# Editing a nanobody against a HicB family protein

The surface that the nanobody covered on its target, a bacterial HicB family protein, consisted of an exposed β-strand edge, the face of an adjacent helix and the nearby loops. It offered backbone groups for hydrogen bonding, a hydrophobic patch between strand and helix, and several acidic side chains.

Target sequence: MTTMLEYKGYLGSVDFSDEDEVFHGRLEFIRDLVTYEGTDARSLKQAFHEAVDDYLALCAEQGRTPDEPLKGSFNVRPGPDLHRRAMLFARRRGLNLNTVVSDALREYLDQKDRVAH

Starting nanobody (VHH) sequence: QVQLVESGGGLVQAGDSLRLSCAASGRTHLIYEIGWFRQAPGKERERVASIRRDDGSTDYADSVKGRFTISRDNAKRTLYLQMNTLKPEDTAVYYCAALLIDDYYYWGQGTQVTVSS

All structures and binding outcomes described here were computed by a predictive model rather than measured. Residues are numbered sequentially along each chain, not by an antibody scheme.

In the starting model, the binder's first complementarity-determining loop, CDR1, lay across both strand and helix. CDR2 met the strand side, and CDR3 reached the end of the helix. Each mutant was made from the best design so far, called the working design, and compared with it.

## p.Ile31Thr

The binder bearing p.Ile31Thr was predicted to stick to the target far worse than the working design. Ile31 in CDR1 had only grazed target Leu33, yet with threonine the binder could not be placed reliably. So slight a contact did not explain the loss; perhaps isoleucine helped shape the loop. The edit was dropped.

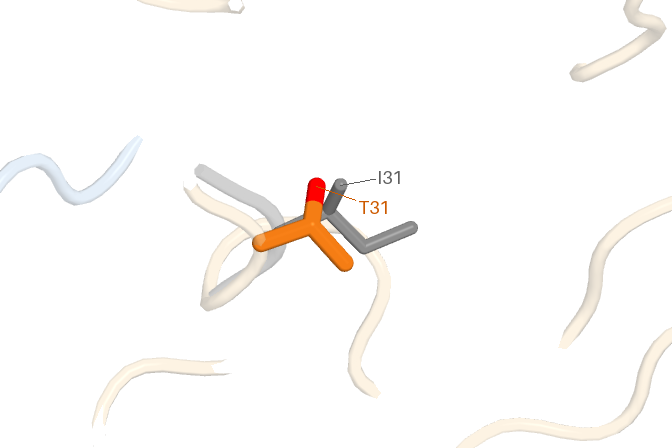
The p.Ile31Thr mutant laid onto the earlier design's pose, with the old side chain gray and the new one orange; target residues, blue in close-ups, are too distant to appear. In every panel, a dashed line is a polar contact in that particular model; the text goes by what most predictions agree on, which may be fewer bonds.

## p.Ile101Met

Think of p.Ile101Met as a large downgrade to predicted binding. Ile101 in CDR3 had rested against target Asp32, Tyr55 and Leu58, while its backbone hydrogen-bonded to target Arg64. The mutant yielded no dependable complex and was discarded. Methionine is also hydrophobic, so isoleucine's compact, branched shape probably mattered.

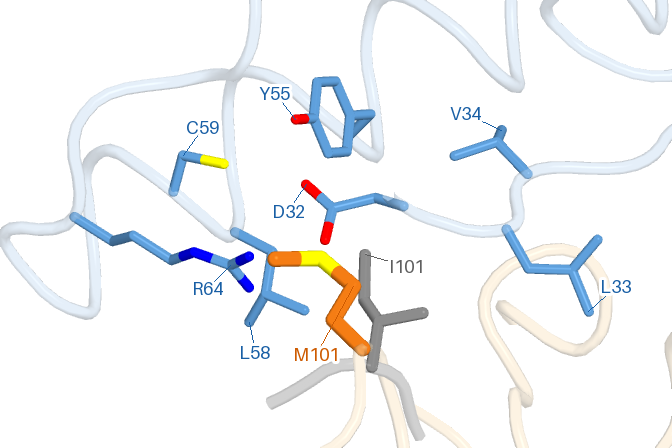
The p.Ile101Met site with target residues including Asp32, Tyr55, Leu58 and Arg64.

## p.Arg27Ile

Judged against the working design, the p.Arg27Ile mutant's predicted hold on the target was far looser. Arg27 in CDR1 had lain against target Asp54 and formed a salt bridge with target Glu61. Isoleucine has neither the charge nor the reach for that pairing, which may explain why no convincing binding mode emerged. Arginine stayed.

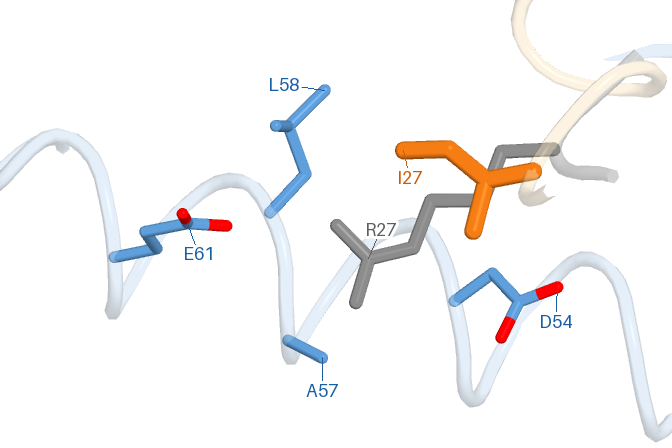
The p.Arg27Ile site with target Asp54, Ala57, Leu58 and Glu61.

## p.Leu30Phe

For p.Leu30Phe, modelled binding deteriorated sharply relative to the working design. Leu30 in CDR1 had nestled among target Val34, Asp54, Tyr55 and Leu58, between strand and helix. With phenylalanine, the binder's placement became uncertain, plausibly because the rigid ring was too bulky for that space. The edit was rejected.

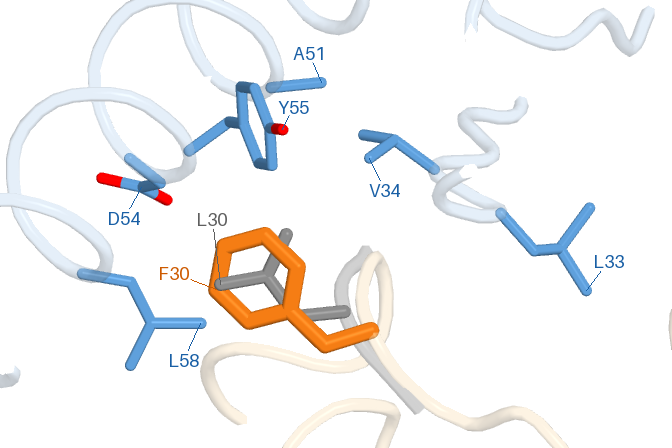
The p.Leu30Phe site with target residues including Val34, Asp54, Tyr55 and Leu58.

## p.Tyr32Ile

With p.Tyr32Ile in place, the binder outperformed the working design in predicted binding. This CDR1 position leaned on target Leu33 both before and after the edit, so it gained no new partner. A smaller aliphatic side chain may have fitted the leucine better, or suited the binder's own loop. The mutant became the working design.

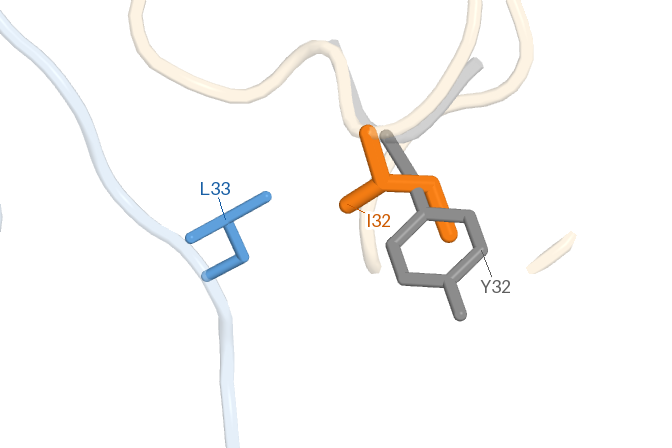
The p.Tyr32Ile site beside target Leu33.

## p.Ile101Asp

Relative to the working design, p.Ile101Asp made the nanobody a far poorer predicted binder. Binder Ile101 had covered target Tyr55 and Leu58 and kept its backbone bond to target Arg64, whereas the mutant gave no trustworthy arrangement. Burying a carboxylate against hydrophobic side chains is costly and probably contributed. Isoleucine was retained.

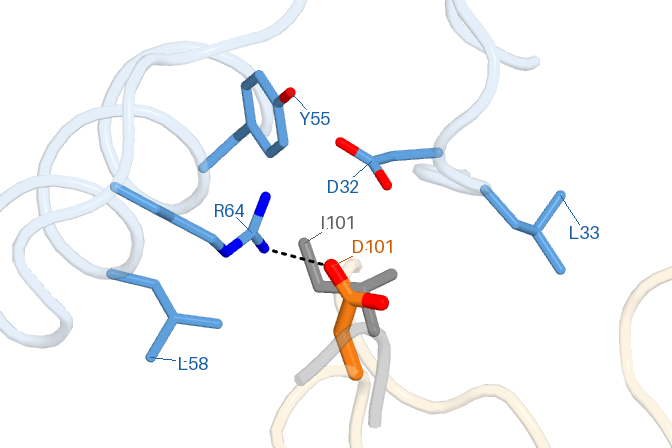
The p.Ile101Asp site with target Asp32, Leu33, Tyr55, Leu58 and Arg64.

## p.Gly26Asn

The binder bearing p.Gly26Asn was predicted to stick about as well as the working design. Neither glycine nor asparagine at this CDR1 position engaged the target consistently. The neighbouring binder Arg27 gained a contact with target Leu58, but without evident benefit, and the edit was not kept.

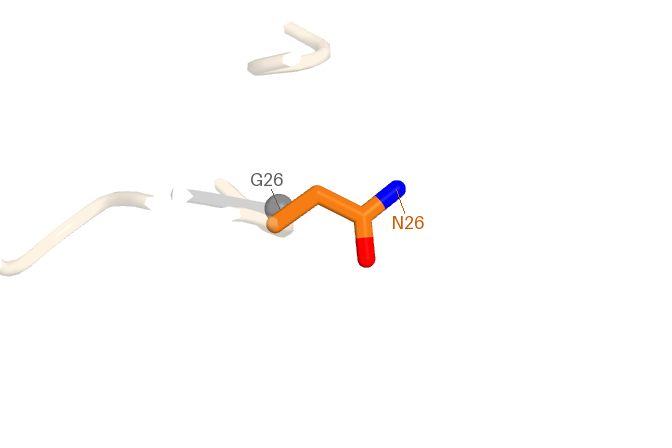
The p.Gly26Asn site, with no target residue near enough to be drawn.

## p.His29Asp

The p.His29Asp edit amounted to a severe downgrade to predicted binding. His29 in CDR1 had hydrogen-bonded to the backbone of target Thr35, including a backbone-to-backbone pairing, and sat against target Thr35, Tyr36, Ala47, Glu50 and Ala51. Aspartate left the complex unresolved, probably because it removed the ring and brought negative charge near Glu50. Histidine stayed.

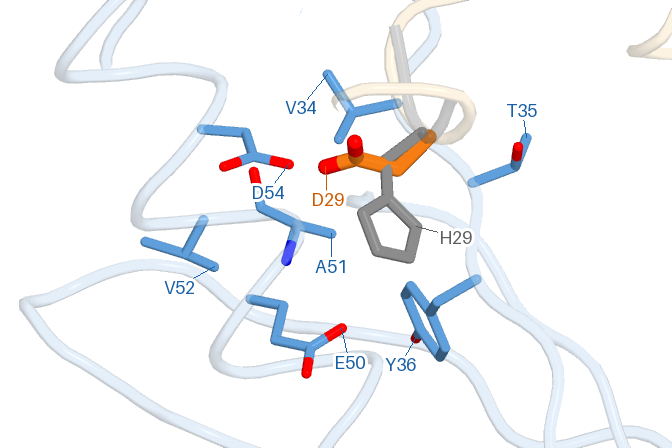
The p.His29Asp mutant laid onto the earlier design's pose, with target residues including Thr35, Tyr36, Glu50 and Ala51.

## p.Arg27Glu

Judged against the working design, the p.Arg27Glu mutant's computed grip was much looser. Where the binder's arginine had met target Asp54 and Glu61, glutamate would have faced like charges, and no reliable complex emerged. Since uncharged isoleucine had also fared badly, losing arginine may have been damaging enough without repulsion. The edit was dropped.

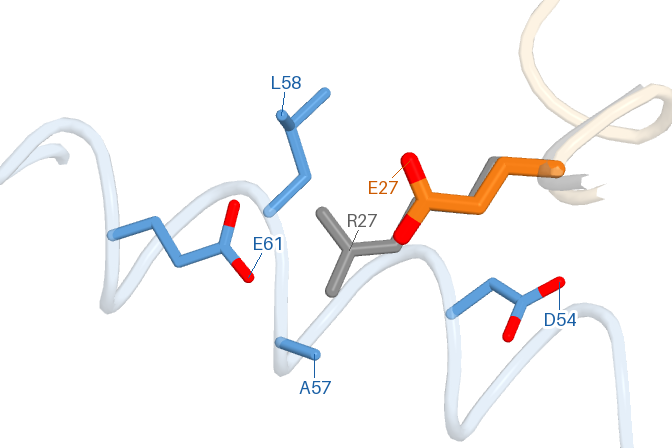
The p.Arg27Glu site with target Asp54, Ala57, Leu58 and Glu61.

## p.Ile101Phe

For p.Ile101Phe, predicted binding deteriorated relative to the working design. The ring preserved this CDR3 position's contacts with target Tyr55 and Leu58 and also pressed against target Asp32, Cys59 and Arg64. However, the backbone hydrogen bond to Arg64 disappeared, suggesting that the extra bulk displaced the loop. Touching more residues did not make a better fit, and isoleucine remained.

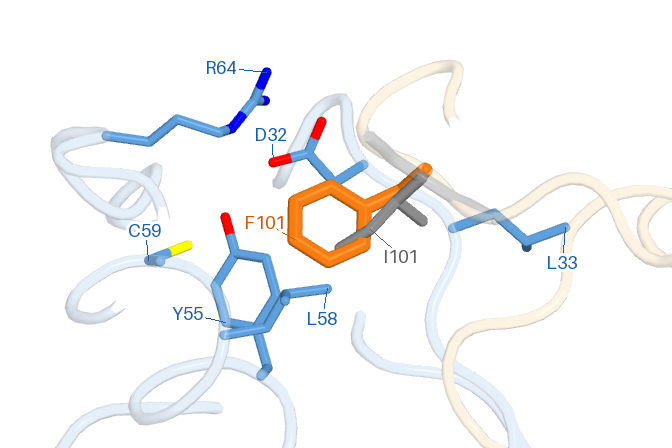
The p.Ile101Phe site with target residues including Asp32, Tyr55, Leu58, Cys59 and Arg64.

## p.Asp102Ser

With p.Asp102Ser in place, the binder roughly matched the working design in modelled binding. Asp102 in CDR3 had touched and hydrogen-bonded to target Gln62, whereas serine merely brushed target Leu58, Gln62 and Arg64. The bond therefore seemed dispensable, as often happens when water can replace a polar partner. The working design was unchanged.

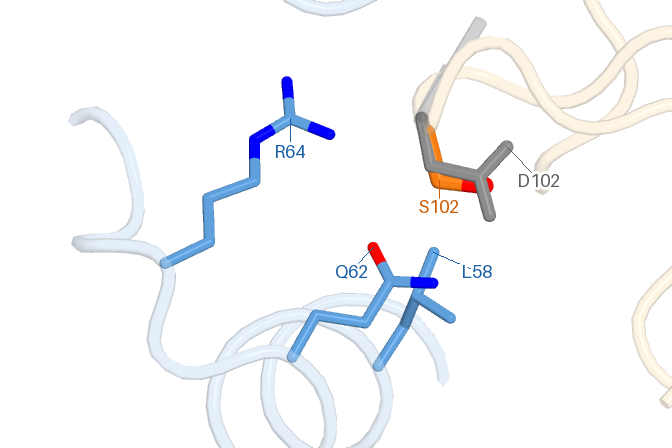
The p.Asp102Ser site with target Leu58, Gln62 and Arg64.

## p.Asp54Ser

Relative to the working design, p.Asp54Ser made the nanobody a roughly equivalent predicted binder. The binder's Asp54, in CDR2, had contacted target Leu33 and bonded through its backbone to target Arg26. Serine lost the Leu33 contact but kept the bond, which did not directly involve the side chain. The edit was not adopted.

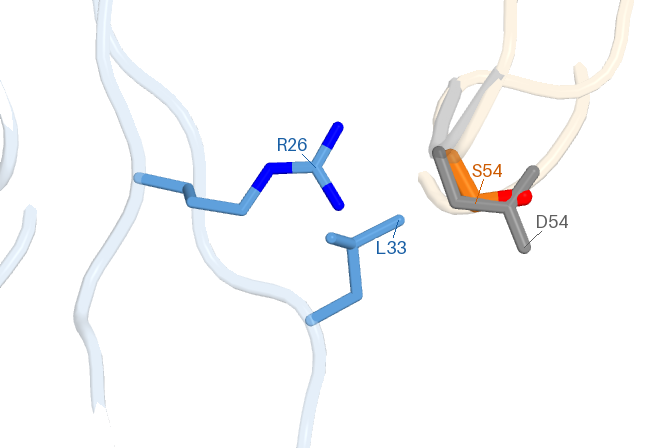
The binder's p.Asp54Ser site with target Arg26 and Leu33.

## p.Leu30Ala

The binder bearing p.Leu30Ala was expected to stick far worse than the working design. Leucine had filled the space among target Val34, Asp54, Tyr55 and Leu58, and alanine's methyl group probably left much of it empty. The model found no secure placement, and leucine stayed.

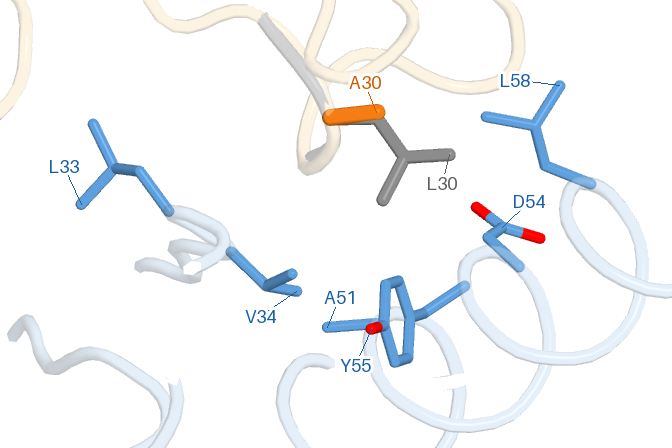
The p.Leu30Ala mutant laid onto the earlier design's pose, with target residues including Val34, Asp54, Tyr55 and Leu58.

## p.Tyr105Trp

Think of p.Tyr105Trp as an upgrade to predicted binding. Neither aromatic residue at this CDR3 position made lasting contact with the target, so the contacts did not explain the gain. The larger ring may have supported the loop from within the binder. The edit joined p.Tyr32Ile in the working design.

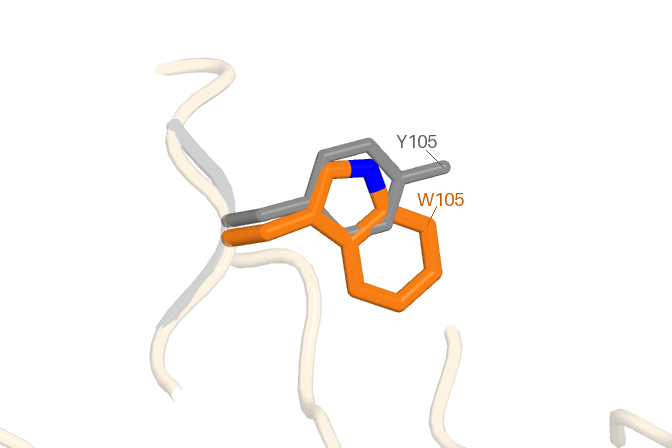
The p.Tyr105Trp site, with no target residue close enough to appear.

## p.Leu30Ser

Judged against the working design, the p.Leu30Ser mutant's modelled hold was far looser. Leucine's fit against target Val34, Asp54, Tyr55 and Leu58 gave way to an ill-defined complex. Serine presumably shared alanine's lack of bulk while adding a hydroxyl to a largely hydrophobic site. The edit was discarded.

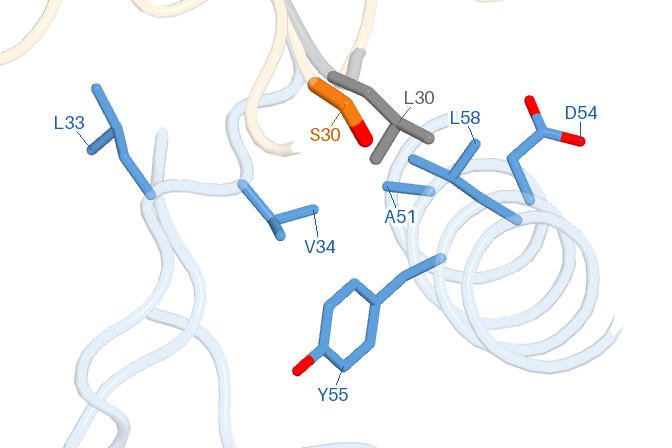
The p.Leu30Ser site with target residues including Val34, Asp54, Tyr55 and Leu58.

## p.Gly26Asn, revisited

For p.Gly26Asn, now made alongside binder Trp105, predicted binding persisted essentially unchanged. Binder Gly26 had skimmed target Asp54, while asparagine found no regular partner. Binder Arg27 again picked up target Leu58, and the binder's own Asp54 lost contact with target Leu33. These shifts brought no net advantage, so glycine remained.

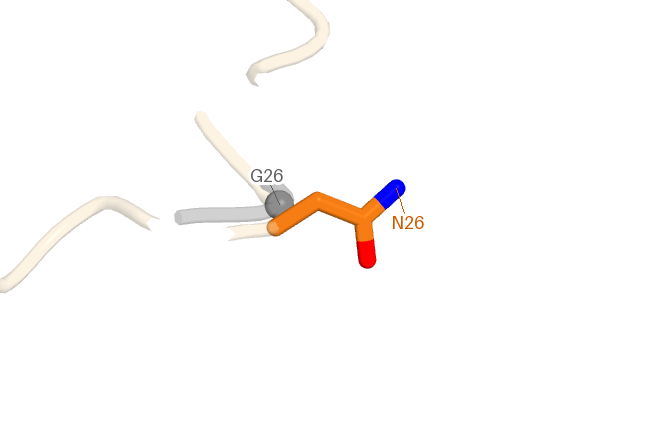
The p.Gly26Asn site, with the target too distant to be drawn.

## p.Leu30Tyr

With p.Leu30Tyr in place, the binder greatly underperformed the working design in predicted binding. Leucine had sat among target Val34, Asp54, Tyr55 and Leu58, but the mutant could not be positioned with confidence and was rejected. Both larger and smaller replacements had now fared badly, suggesting a site selective for size and shape.

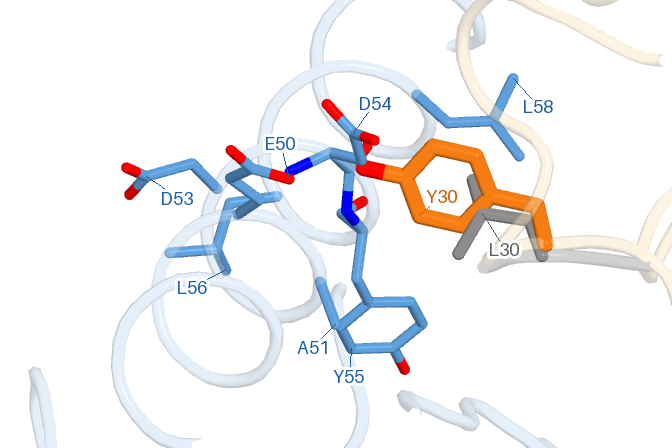
The p.Leu30Tyr mutant laid onto the earlier design's pose, with target residues including Ala51, Asp54, Tyr55 and Leu58.

## p.Asp54Lys

Relative to the working design, p.Asp54Lys left the nanobody a comparable binder in the prediction. Like serine, lysine at this CDR2 position kept the backbone bond to target Arg26 and lost contact with target Leu33, which binder Arg53 now touched. Tolerance of a charge reversal suggested that the side chain mattered little. The edit was not carried forward.

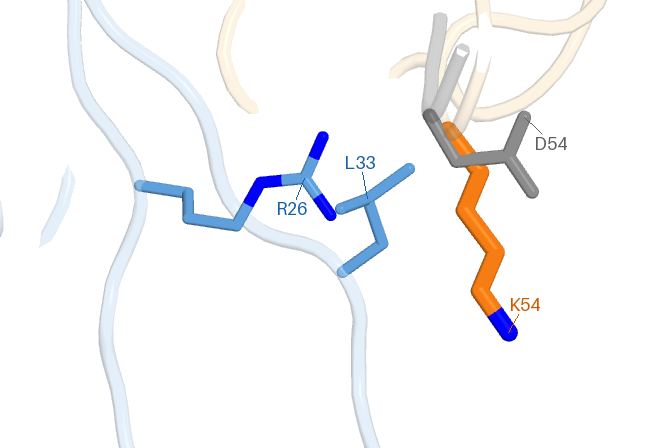
The binder's p.Asp54Lys site with target Arg26 and Leu33.

## p.Asp103Arg

The binder bearing p.Asp103Arg was predicted to stick to the target better than the working design. Neither residue at this CDR3 position had a persistent target partner, so no direct contact accounted for the improvement. Replacing a negative charge with a positive one may have favored the acidic target surface from a distance. The edit was kept.

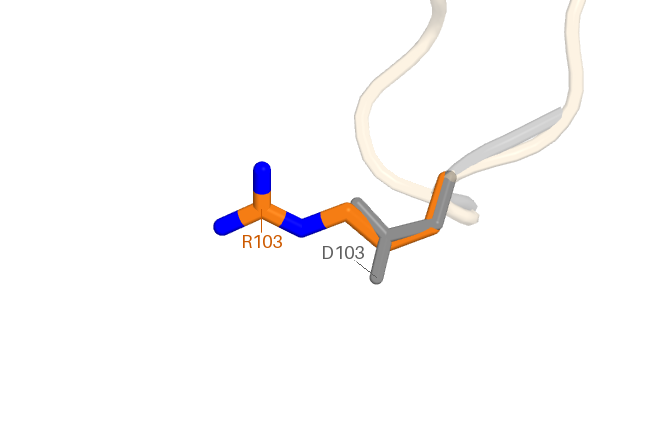
The p.Asp103Arg site, with no target residue near enough to be shown.

## p.Tyr32Ile + p.Asp103Arg + p.Tyr105Trp

The best design overall combined these three edits. Its predicted binding was far better than that of the starting nanobody, and its interface was modelled with confidence.

Final sequence: QVQLVESGGGLVQAGDSLRLSCAASGRTHLIIEIGWFRQAPGKERERVASIRRDDGSTDYADSVKGRFTISRDNAKRTLYLQMNTLKPEDTAVYYCAALLIDRYWYWGQGTQVTVSS

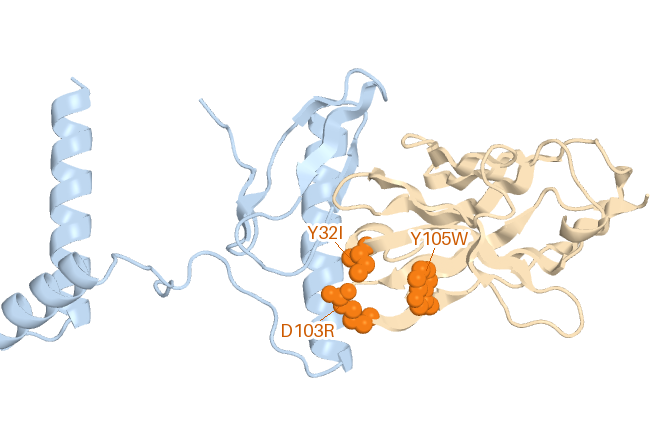
The whole final complex, with the target pale blue, the binder pale orange and the side chains of p.Tyr32Ile + p.Asp103Arg + p.Tyr105Trp as orange spheres.

## What this target wanted from a binder

The predictions favored an interface carried by binder Arg27, His29 and Leu30 in CDR1 and Ile101 in CDR3. Position 27 called for a long, positive side chain facing target Glu61. Histidine at 29 paired with the strand at target Thr35 while resting against the helix. Positions 30 and 101 called for medium-sized, branched hydrophobic side chains against target Tyr55 and Leu58. Binder Ile31 was also worth preserving despite its slight contact.

In the final model, binder Arg53 and the framework residue Arg72 formed salt bridges with target Glu37, which binder Asn74 also touched, although no mutant tested these positions. Binder positions 26, 54 and 102 tolerated the replacements tried. The predicted gains came from isoleucine at binder position 32, beside target Leu33, and from arginine at 103 and tryptophan at 105, both apparently acting indirectly.

The predictions argued against removing the binder's positive charge at 27, placing aspartate at 29 or 101, or putting threonine at 31. They also disfavored small or aromatic residues at 30, and methionine or, less severely, phenylalanine at 101. At those two positions, hydrophobicity appeared to be enough only when the shape also fitted.